# Redesigning a minibinder for hypoxanthine phosphoribosyltransferase

The starting design is a 68-residue minibinder that lays its first helix and a loop against hypoxanthine phosphoribosyltransferase, a purine salvage enzyme from Eubacteriales. All structures and binding outcomes here are computed, not measured.

Target: MLSNLEILISENDIQTRVNELAKQISNDYKEKDLVMLCVLKGGVMFMADLAKQITVPLVMEFLVVSSYGNDTKSSGKVSVLNDLSGTIKGRDILIVEDIIDTGQTLNYLVQYLNTKEARTIKICTLLDKKEQRITNVNVDYIGFTVPNAFVVGYGLDYQQYYRNLPYIAVNNMISREES

Starting binder: DDDAPLDEDEERIFEVYLKLFKIIYRRHGGKASVDELQDIVRELSDGGSSFHLSKRFKRLMRKELRRQ

Folding the sequences together gives this model.
Amino acid sequence: MLSNLEILISENDIQTRVNELAKQISNDYKEKDLVMLCVLKGGVMFMADLAKQITVPLVMEFLVVSSYGNDTKSSGKVSVLNDLSGTIKGRDILIVEDIIDTGQTLNYLVQYLNTKEARTIKICTLLDKKEQRITNVNVDYIGFTVPNAFVVGYGLDYQQYYRNLPYIAVNNMISREES
Amino acid sequence: DDDAPLDEDEERIFEVYLKLFKIIYRRHGGKASVDELQDIVRELSDGGSSFHLSKRFKRLMRKELRRQ
Repeated sequence: MLSNLEILISENDIQTRVNELAKQISNDYKEKDLVMLCVLKGGVMFMADLAKQITVPLVMEFLVVSSYGNDTKSSGKVSVLNDLSGTIKGRDILIVEDIIDTGQTLNYLVQYLNTKEARTIKICTLLDKKEQRITNVNVDYIGFTVPNAFVVGYGLDYQQYYRNLPYIAVNNMISREES
Repeated sequence: DDDAPLDEDEERIFEVYLKLFKIIYRRHGGKASVDELQDIVRELSDGGSSFHLSKRFKRLMRKELRRQ
């Protein structure tokens, strides 16, 4: 368990920003056919709070992806484990992510949704590690731009723990406790 | 441009960066320069980080850290 967590983004700041994003999204999706597509598991907290604040009709959908090759971090192989074809075609898709760093998973997901004939595809992320980007993925709604630092909370995990924290915390374990 | 007030997006970014830098600054005894703090942030990353503050953000960061 991590022992040196410090709050980087408070619960209040998160909820204020979620409300701001929800207003922007609600305005942009007037008279559209909004499907919010959350990538599990990390996006679950953000998705739930965001969807509650959106004021236009929407469908909530959830996506499970897997990385083929397990330890092949550069392979770019990702597969969707559940079929969303009936939900995607002709719809206005908003991908909801917890954090974007390299953009590789999102690049695959955008291509996948295009093969399912999505009408429009936009991307909303709670956290953007813009410095880590290696693809040309364009992010349409950004909660917070963060440095490339180790963060947990509000859906973000370390070994599956800390997802339930209502804030984003940074681990500054460059201290003597770790080698 | 360097002296202009931050717009809303820039201000939000700066506030997060400042919060992180204050955390690290205090852990290092309140003596590190902004450039040293930038280097420490790169070390917190899992290698290969290109994290870099703009000249404008560095100037604002120095001002805020002096108030510590």

On the binder's first helix, V16, Y17 and L20 cover a hydrophobic patch formed by the target's L8, F144, V146, P147 and V170. Binder R12 lies near target R17 at one end, and binder R27 meets target N172 at the other. From the binder's loop, S45 hydrogen-bonds to the backbone of target N148, while F51 rests against target E131 and P147.

## Round 1: I13T/K19Q/L44E

With I13T/K19Q/L44E, the modelled interaction gets much stronger. On the first helix, T13 keeps isoleucine's contact with target T145. Q19 still lies against target L8, and its amide adds a hydrogen bond to the backbone of I7. On the second helix, L44 only grazed target N172 and I174, and E44 makes no lasting contact. Binder R27 also gains a hydrogen bond to target N4's backbone.

The new hydrogen bonds may help, but no single mutation can claim the gain. All three carry forward.

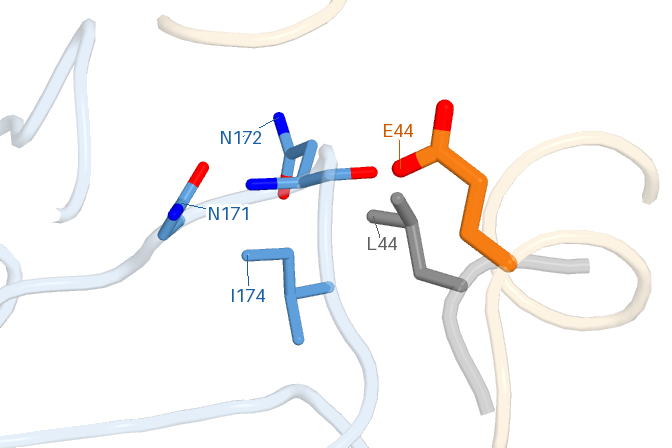
L44E near target N171, N172 and I174, with the old side chain gray, the new one orange and target residues blue. These views use one predicted model apiece and draw its polar contacts as dashes; the text follows the consensus of the predictions, so the two can differ.

## Round 2: V16A/Y17F/F51V

V16A/Y17F/F51V is predicted to weaken binding sharply, leaving no reliable pose. Binder V16 sat among target L8, I9, F144 and V146, Y17 covered V146 and P147, and F51 touched P147. Each replacement is smaller, so lost hydrophobic packing is a plausible cause. The round 1 design stays.

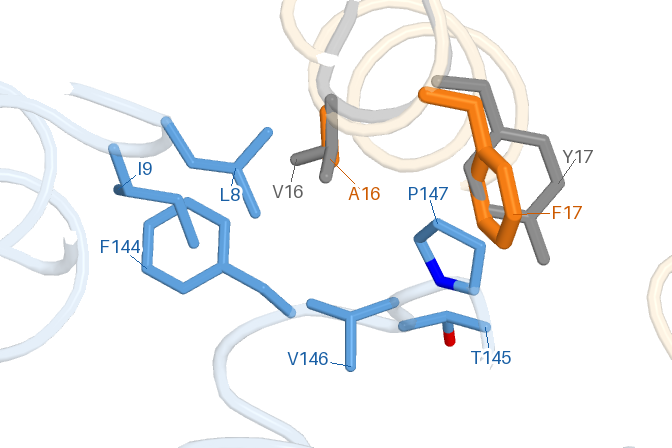
V16A/Y17F laid onto the earlier pose, beside target L8, I9, F144, V146 and P147.

## Round 3: I24P/S49V/S50A

The I24P/S49V/S50A variant is expected to be a far weaker binder and cannot be placed with confidence. Binder I24 had no stable contact, and the loop serines only brushed target N148 and E131, so contacts explain little. Proline may disrupt the first helix, since it lacks the backbone NH that helical hydrogen bonding needs.

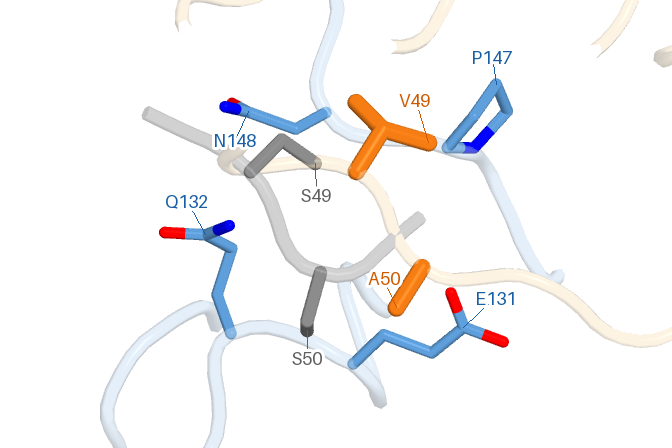
S49V/S50A near target E131, Q132, P147 and N148.

## Round 4: Y17R/Q19E/L20I

Y17R/Q19E/L20I makes the modelled interaction much weaker, and no dependable pose emerges. Arginine brings charge to where binder Y17 covered target V146 and P147. Glutamate cannot donate Q19's hydrogen bond to target I7, and isoleucine reshapes the side chain that met target P147 and V170. Any of these could be responsible.

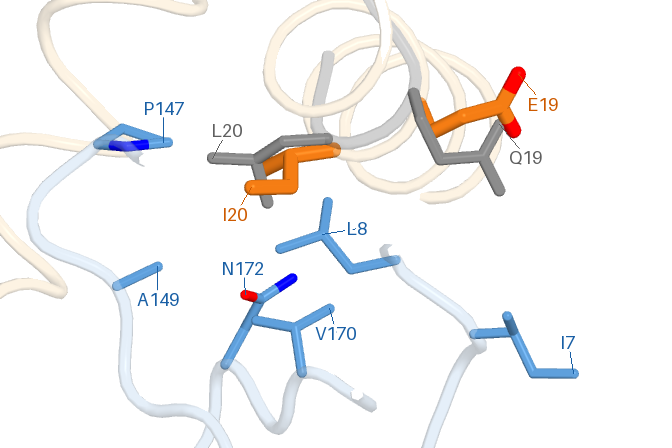
L20I/Q19E laid onto the earlier pose, near target I7, L8, P147 and V170.

## Round 5: S45V/G48A

S45V/G48A, both in the binder's loop, is predicted to strengthen binding. The pose shifts. V45 gives up serine's hydrogen bond to target N148 and only skims A149, V170, N171 and M173. Where G48 had little contact, alanine's methyl group settles against target A149.

Binder E44 now pairs backbone to backbone with target M173, as binder D46 does with target F150. Binder R27 trades its hydrogen bond to target N4 for one to I174's backbone. The gain may owe more to this reseating than to either side chain. This becomes the best design so far.

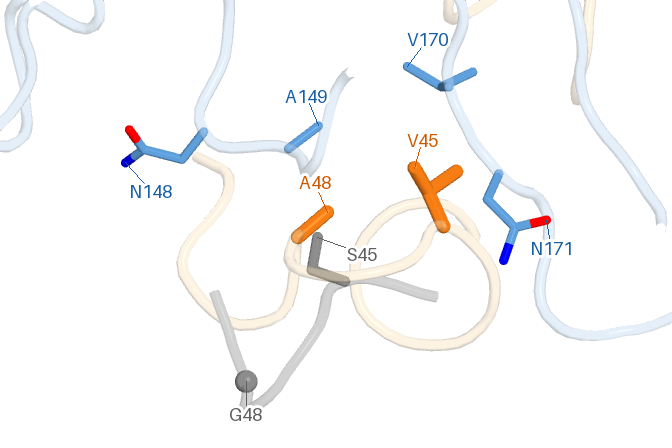
S45V/G48A near target N148, A149, V170 and N171, with the old binder laid onto the new pose.

## Round 6: E15K/R27K

E15K/R27K leaves predicted binding about the same. On the first helix, K15 forms a salt bridge with target D13, where glutamate had no steady partner. K27 keeps arginine's salt bridge with target E6 but loses its contacts with N172, I174 and R176. Gain and loss may cancel, or both may be minor. The round 5 design stays.

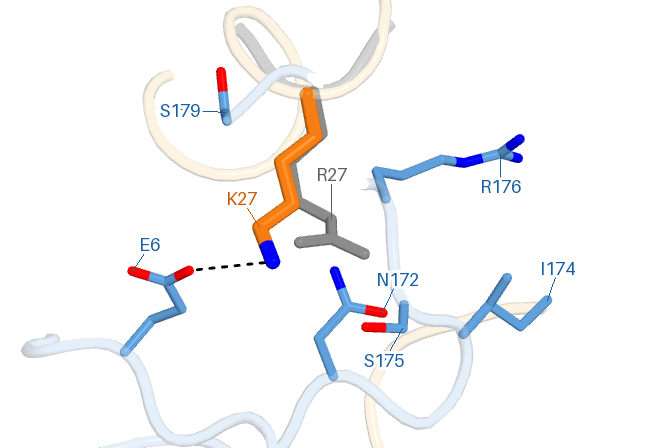
R27K beside target E6, N172, I174 and R176.

## Round 7: V16I/D46F

With V16I/D46F, the design is expected to be a much weaker binder. I16 keeps valine's contacts with target L8, I9 and F144 and adds V146. In the loop, D46 had backbone hydrogen bonds with target F150 and N171, plus a further hydrogen bond to N171. F46 instead lies against target P147, N148 and A149.

Binder E44, A48 and S50 also lose contacts, despite a new salt bridge from binder R26 to target E6. The bulky ring may unseat the loop, though V16I could contribute.

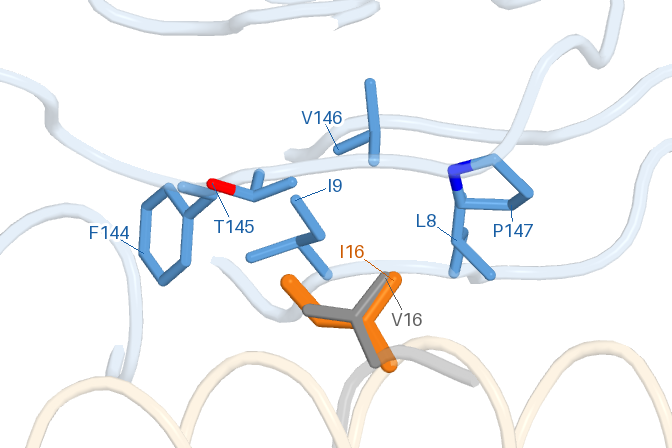
V16I among target L8, I9, F144 and V146.

## Round 8: E11R/R27K

The modelled interaction is essentially unchanged by E11R/R27K. Position 11, on the first helix, has no lasting contact with either charge. K27 again keeps only the salt bridge to target E6, suggesting that arginine's extra contacts are dispensable. Neither mutation is kept.

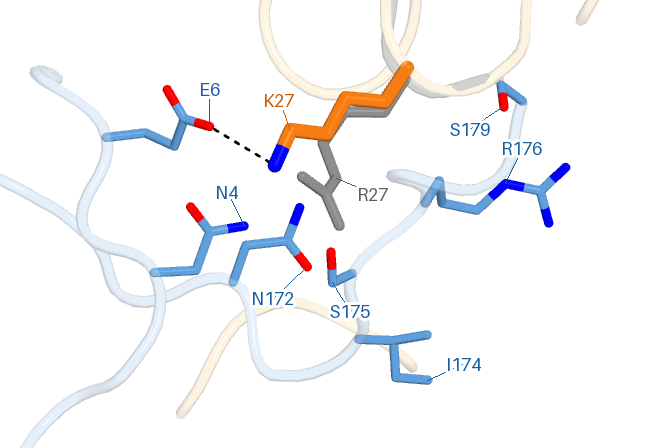
R27K near target N4, E6, N172, I174 and R176.

## Round 9: R27W/H28Y

R27W/H28Y is predicted to weaken binding greatly. W27 lies against target N172 and I174, and Y28 also meets I174, whereas histidine only grazed R176. However, the salt bridge to target E6 disappears, as do the backbone bonds from binder E44 to target M173 and binder D46 to target N171. The two rings may crowd this edge, while removing a charge that lysine preserved.

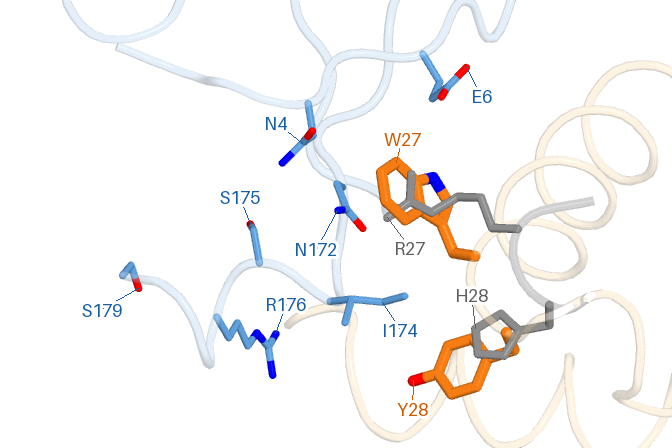
R27W/H28Y near target E6, N172, I174 and R176.

## Round 10: Q19R/R27K

Predicted binding holds about level with Q19R/R27K. R19 stays against target L8 and swaps the hydrogen bond to I7 for a salt bridge with D13. K27 still pairs with target E6. Position 19 appears to accept more than one long, polar side chain, but neither mutation carries forward.

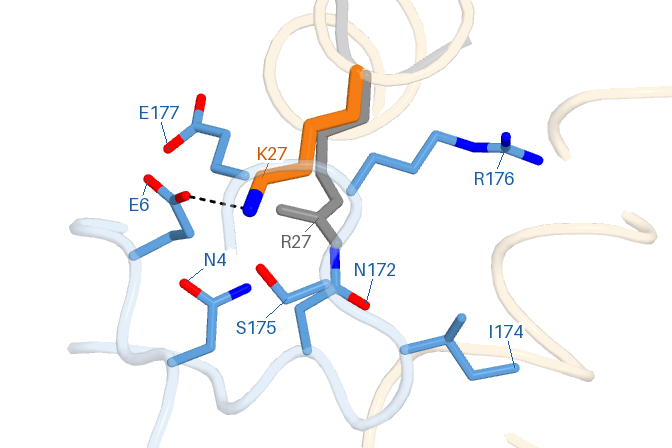
R27K with target E6, N172, I174 and R176.

## Round 11: L20K/E43A

For L20K/E43A, the modelled interaction gets far weaker, with no trustworthy pose. Binder L20 rested on target P147, while E43, on the second helix, hardly reached target M173. Lysine is the likelier culprit, because a charge is costly to bury against a hydrophobic surface.

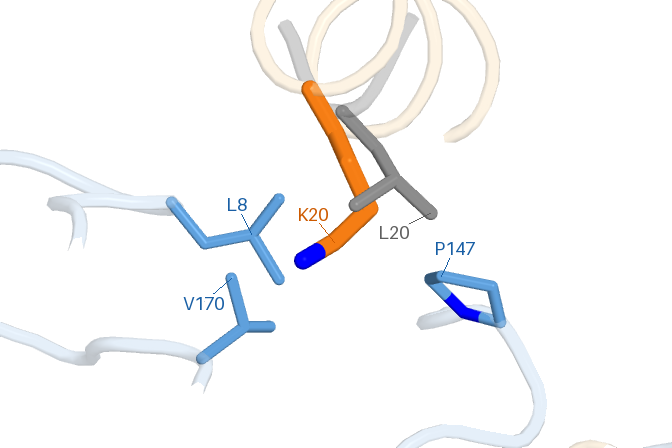
L20K laid onto the earlier pose, near target L8, P147 and V170.

## Round 12: L20K/F51Y

L20K/F51Y is expected to be a much weaker binder and has no reliable placement. Both original side chains touched target P147, and both replacements are more polar. A second loss with L20K adds to the suspicion of lysine, leaving the effect of tyrosine's hydroxyl unknown.

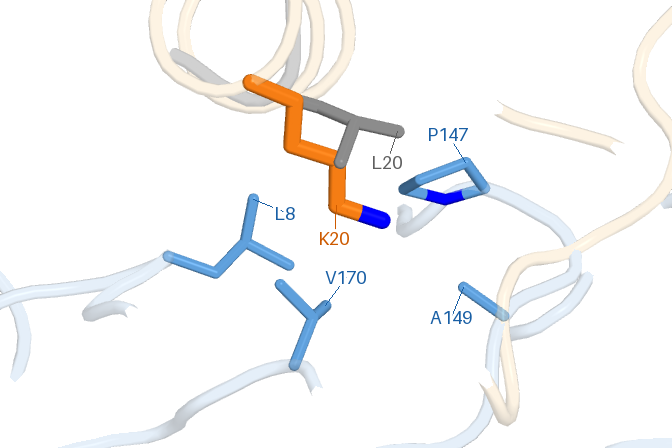
L20K laid onto the earlier pose, beside target L8, P147, A149 and V170.

## Round 13: V16I/Q19F

V16I/Q19F is predicted to weaken binding severely, and the pose becomes uncertain. Isoleucine adds bulk where binder V16 fitted against target L8, I9 and F144. Phenylalanine can form neither Q19's hydrogen bond to target I7 nor R19's salt bridge. Either change could matter.

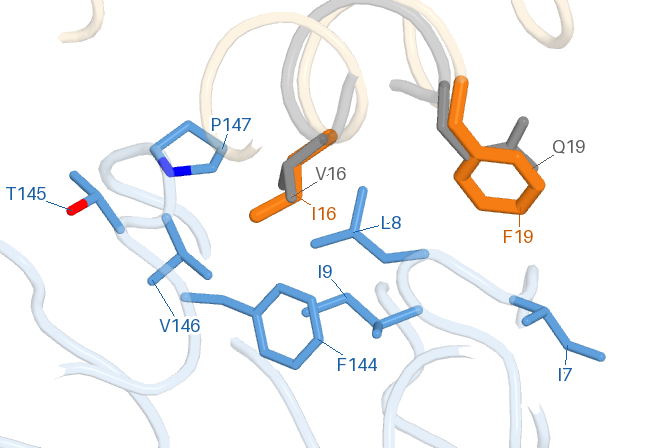
V16I/Q19F laid onto the earlier pose, near target I7, L8, I9 and F144.

## Round 14: E15K/Q19R/I23R

The modelled interaction weakens greatly with E15K/Q19R/I23R. On the first helix, R23 trades isoleucine's packing against target E6 for a hydrogen bond to I7's backbone. R19 now barely reaches the target, and K15 has no steady partner. Binder V16 loses target F144, and binder R27 loses target N172 and I174.

E15K and Q19R were each tolerated alongside R27K, so I23R, or the clustering of positive charges, is the likelier problem.

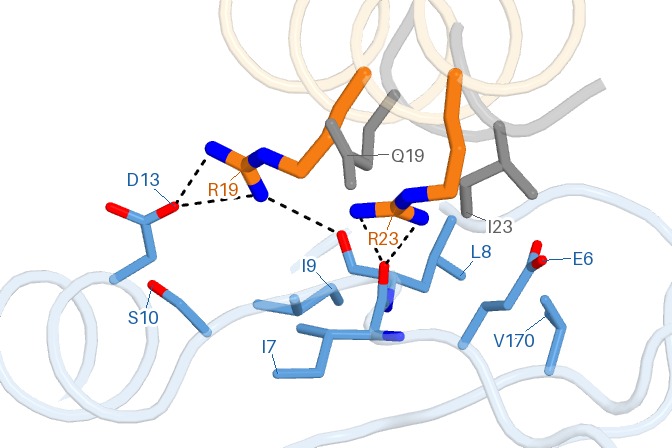
I23R/Q19R near target E6, I7, L8 and D13.

## Round 15: V16I/I23R/R27K

V16I/I23R/R27K is expected to be a far weaker binder, with no credible pose. R27K was tolerated before. That points toward extra bulk at position 16, against target L8, I9 and F144, or a long, charged replacement for I23 beside target E6. Neither is tested alone.

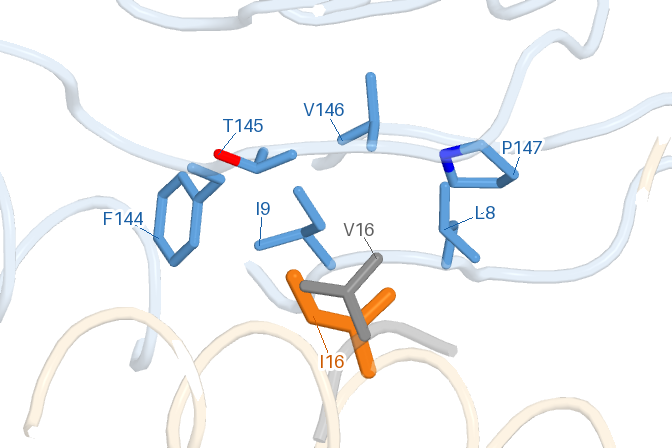
V16I beside target L8, I9, F144 and V146.

## Round 16: R12D/H28W

R12D/H28W is predicted to weaken binding substantially, leaving the binder's placement in doubt. Despite the nearby like charge, binder R12 lay against target R17 and F144 and formed a salt bridge with E20. Aspartate is probably too short for that packing and could repel E20. Tryptophan also adds bulk where binder H28 just brushed target R176, so the cause is unresolved.

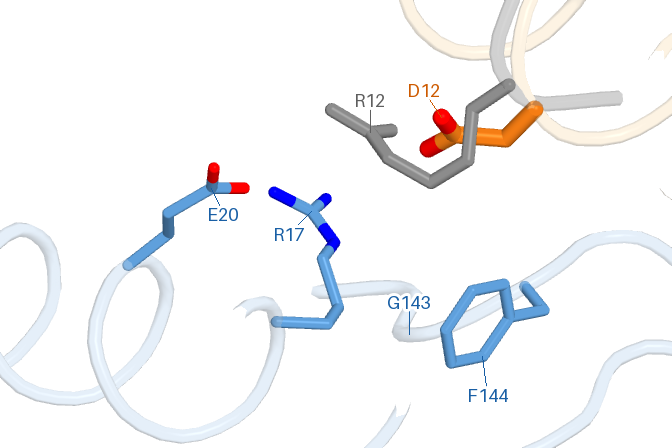
R12D laid onto the earlier pose, near target R17, E20 and F144.

## Round 17: Y17F/E44N

With Y17F/E44N, the modelled interaction gets weaker. F17 still covers target V146 and P147, and N44 keeps both the backbone bond with target M173 and the contact with I174. These preserved contacts do not explain the drop, though binder R27 loses its hold on target N172 and I174. Neither mutation is kept.

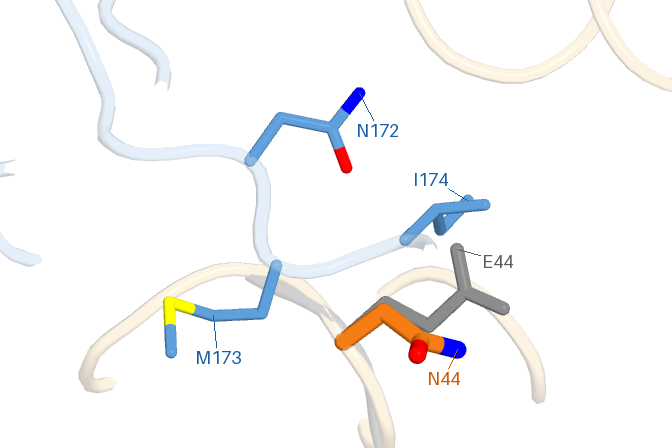
E44N beside target N172, M173 and I174.

## What this target wants

The best design overall comes from round 5 and carries I13T/K19Q/L44E/S45V/G48A. It is expected to be a much stronger binder than the start, and its modelled interface is confident.

Final binder: DDDAPLDEDEERTFEVYLQLFKIIYRRHGGKASVDELQDIVREEVDGASSFHLSKRFKRLMRKELRRQ

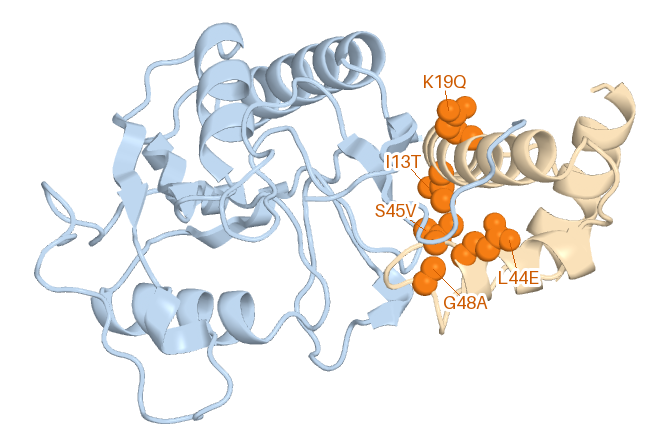
The final complex, with the target pale blue, the binder pale orange and side chains that differ from the start as orange spheres.

Because mutations always came in groups, preferences at single positions are inferences. The predictions favor a hydrophobic center, with binder V16 against target L8, I9 and F144, and binder Y17, L20 and F51 around target P147. Toward the edges, they favor binder R12 near target E20, a long polar residue such as glutamine or arginine at 19, isoleucine at 23, and arginine or lysine at 27 to pair with target E6.

They also favor the loop seating that comes with V45 and A48, in which binder E44 and D46 bond to the backbone of target M173, F150 and N171, and binder S50 hydrogen-bonds to target N148. They argue against resizing V16, putting charge at 17, 20 or 23, placing proline in the first helix, or adding large aromatic rings at 19, 27, 28 or 46.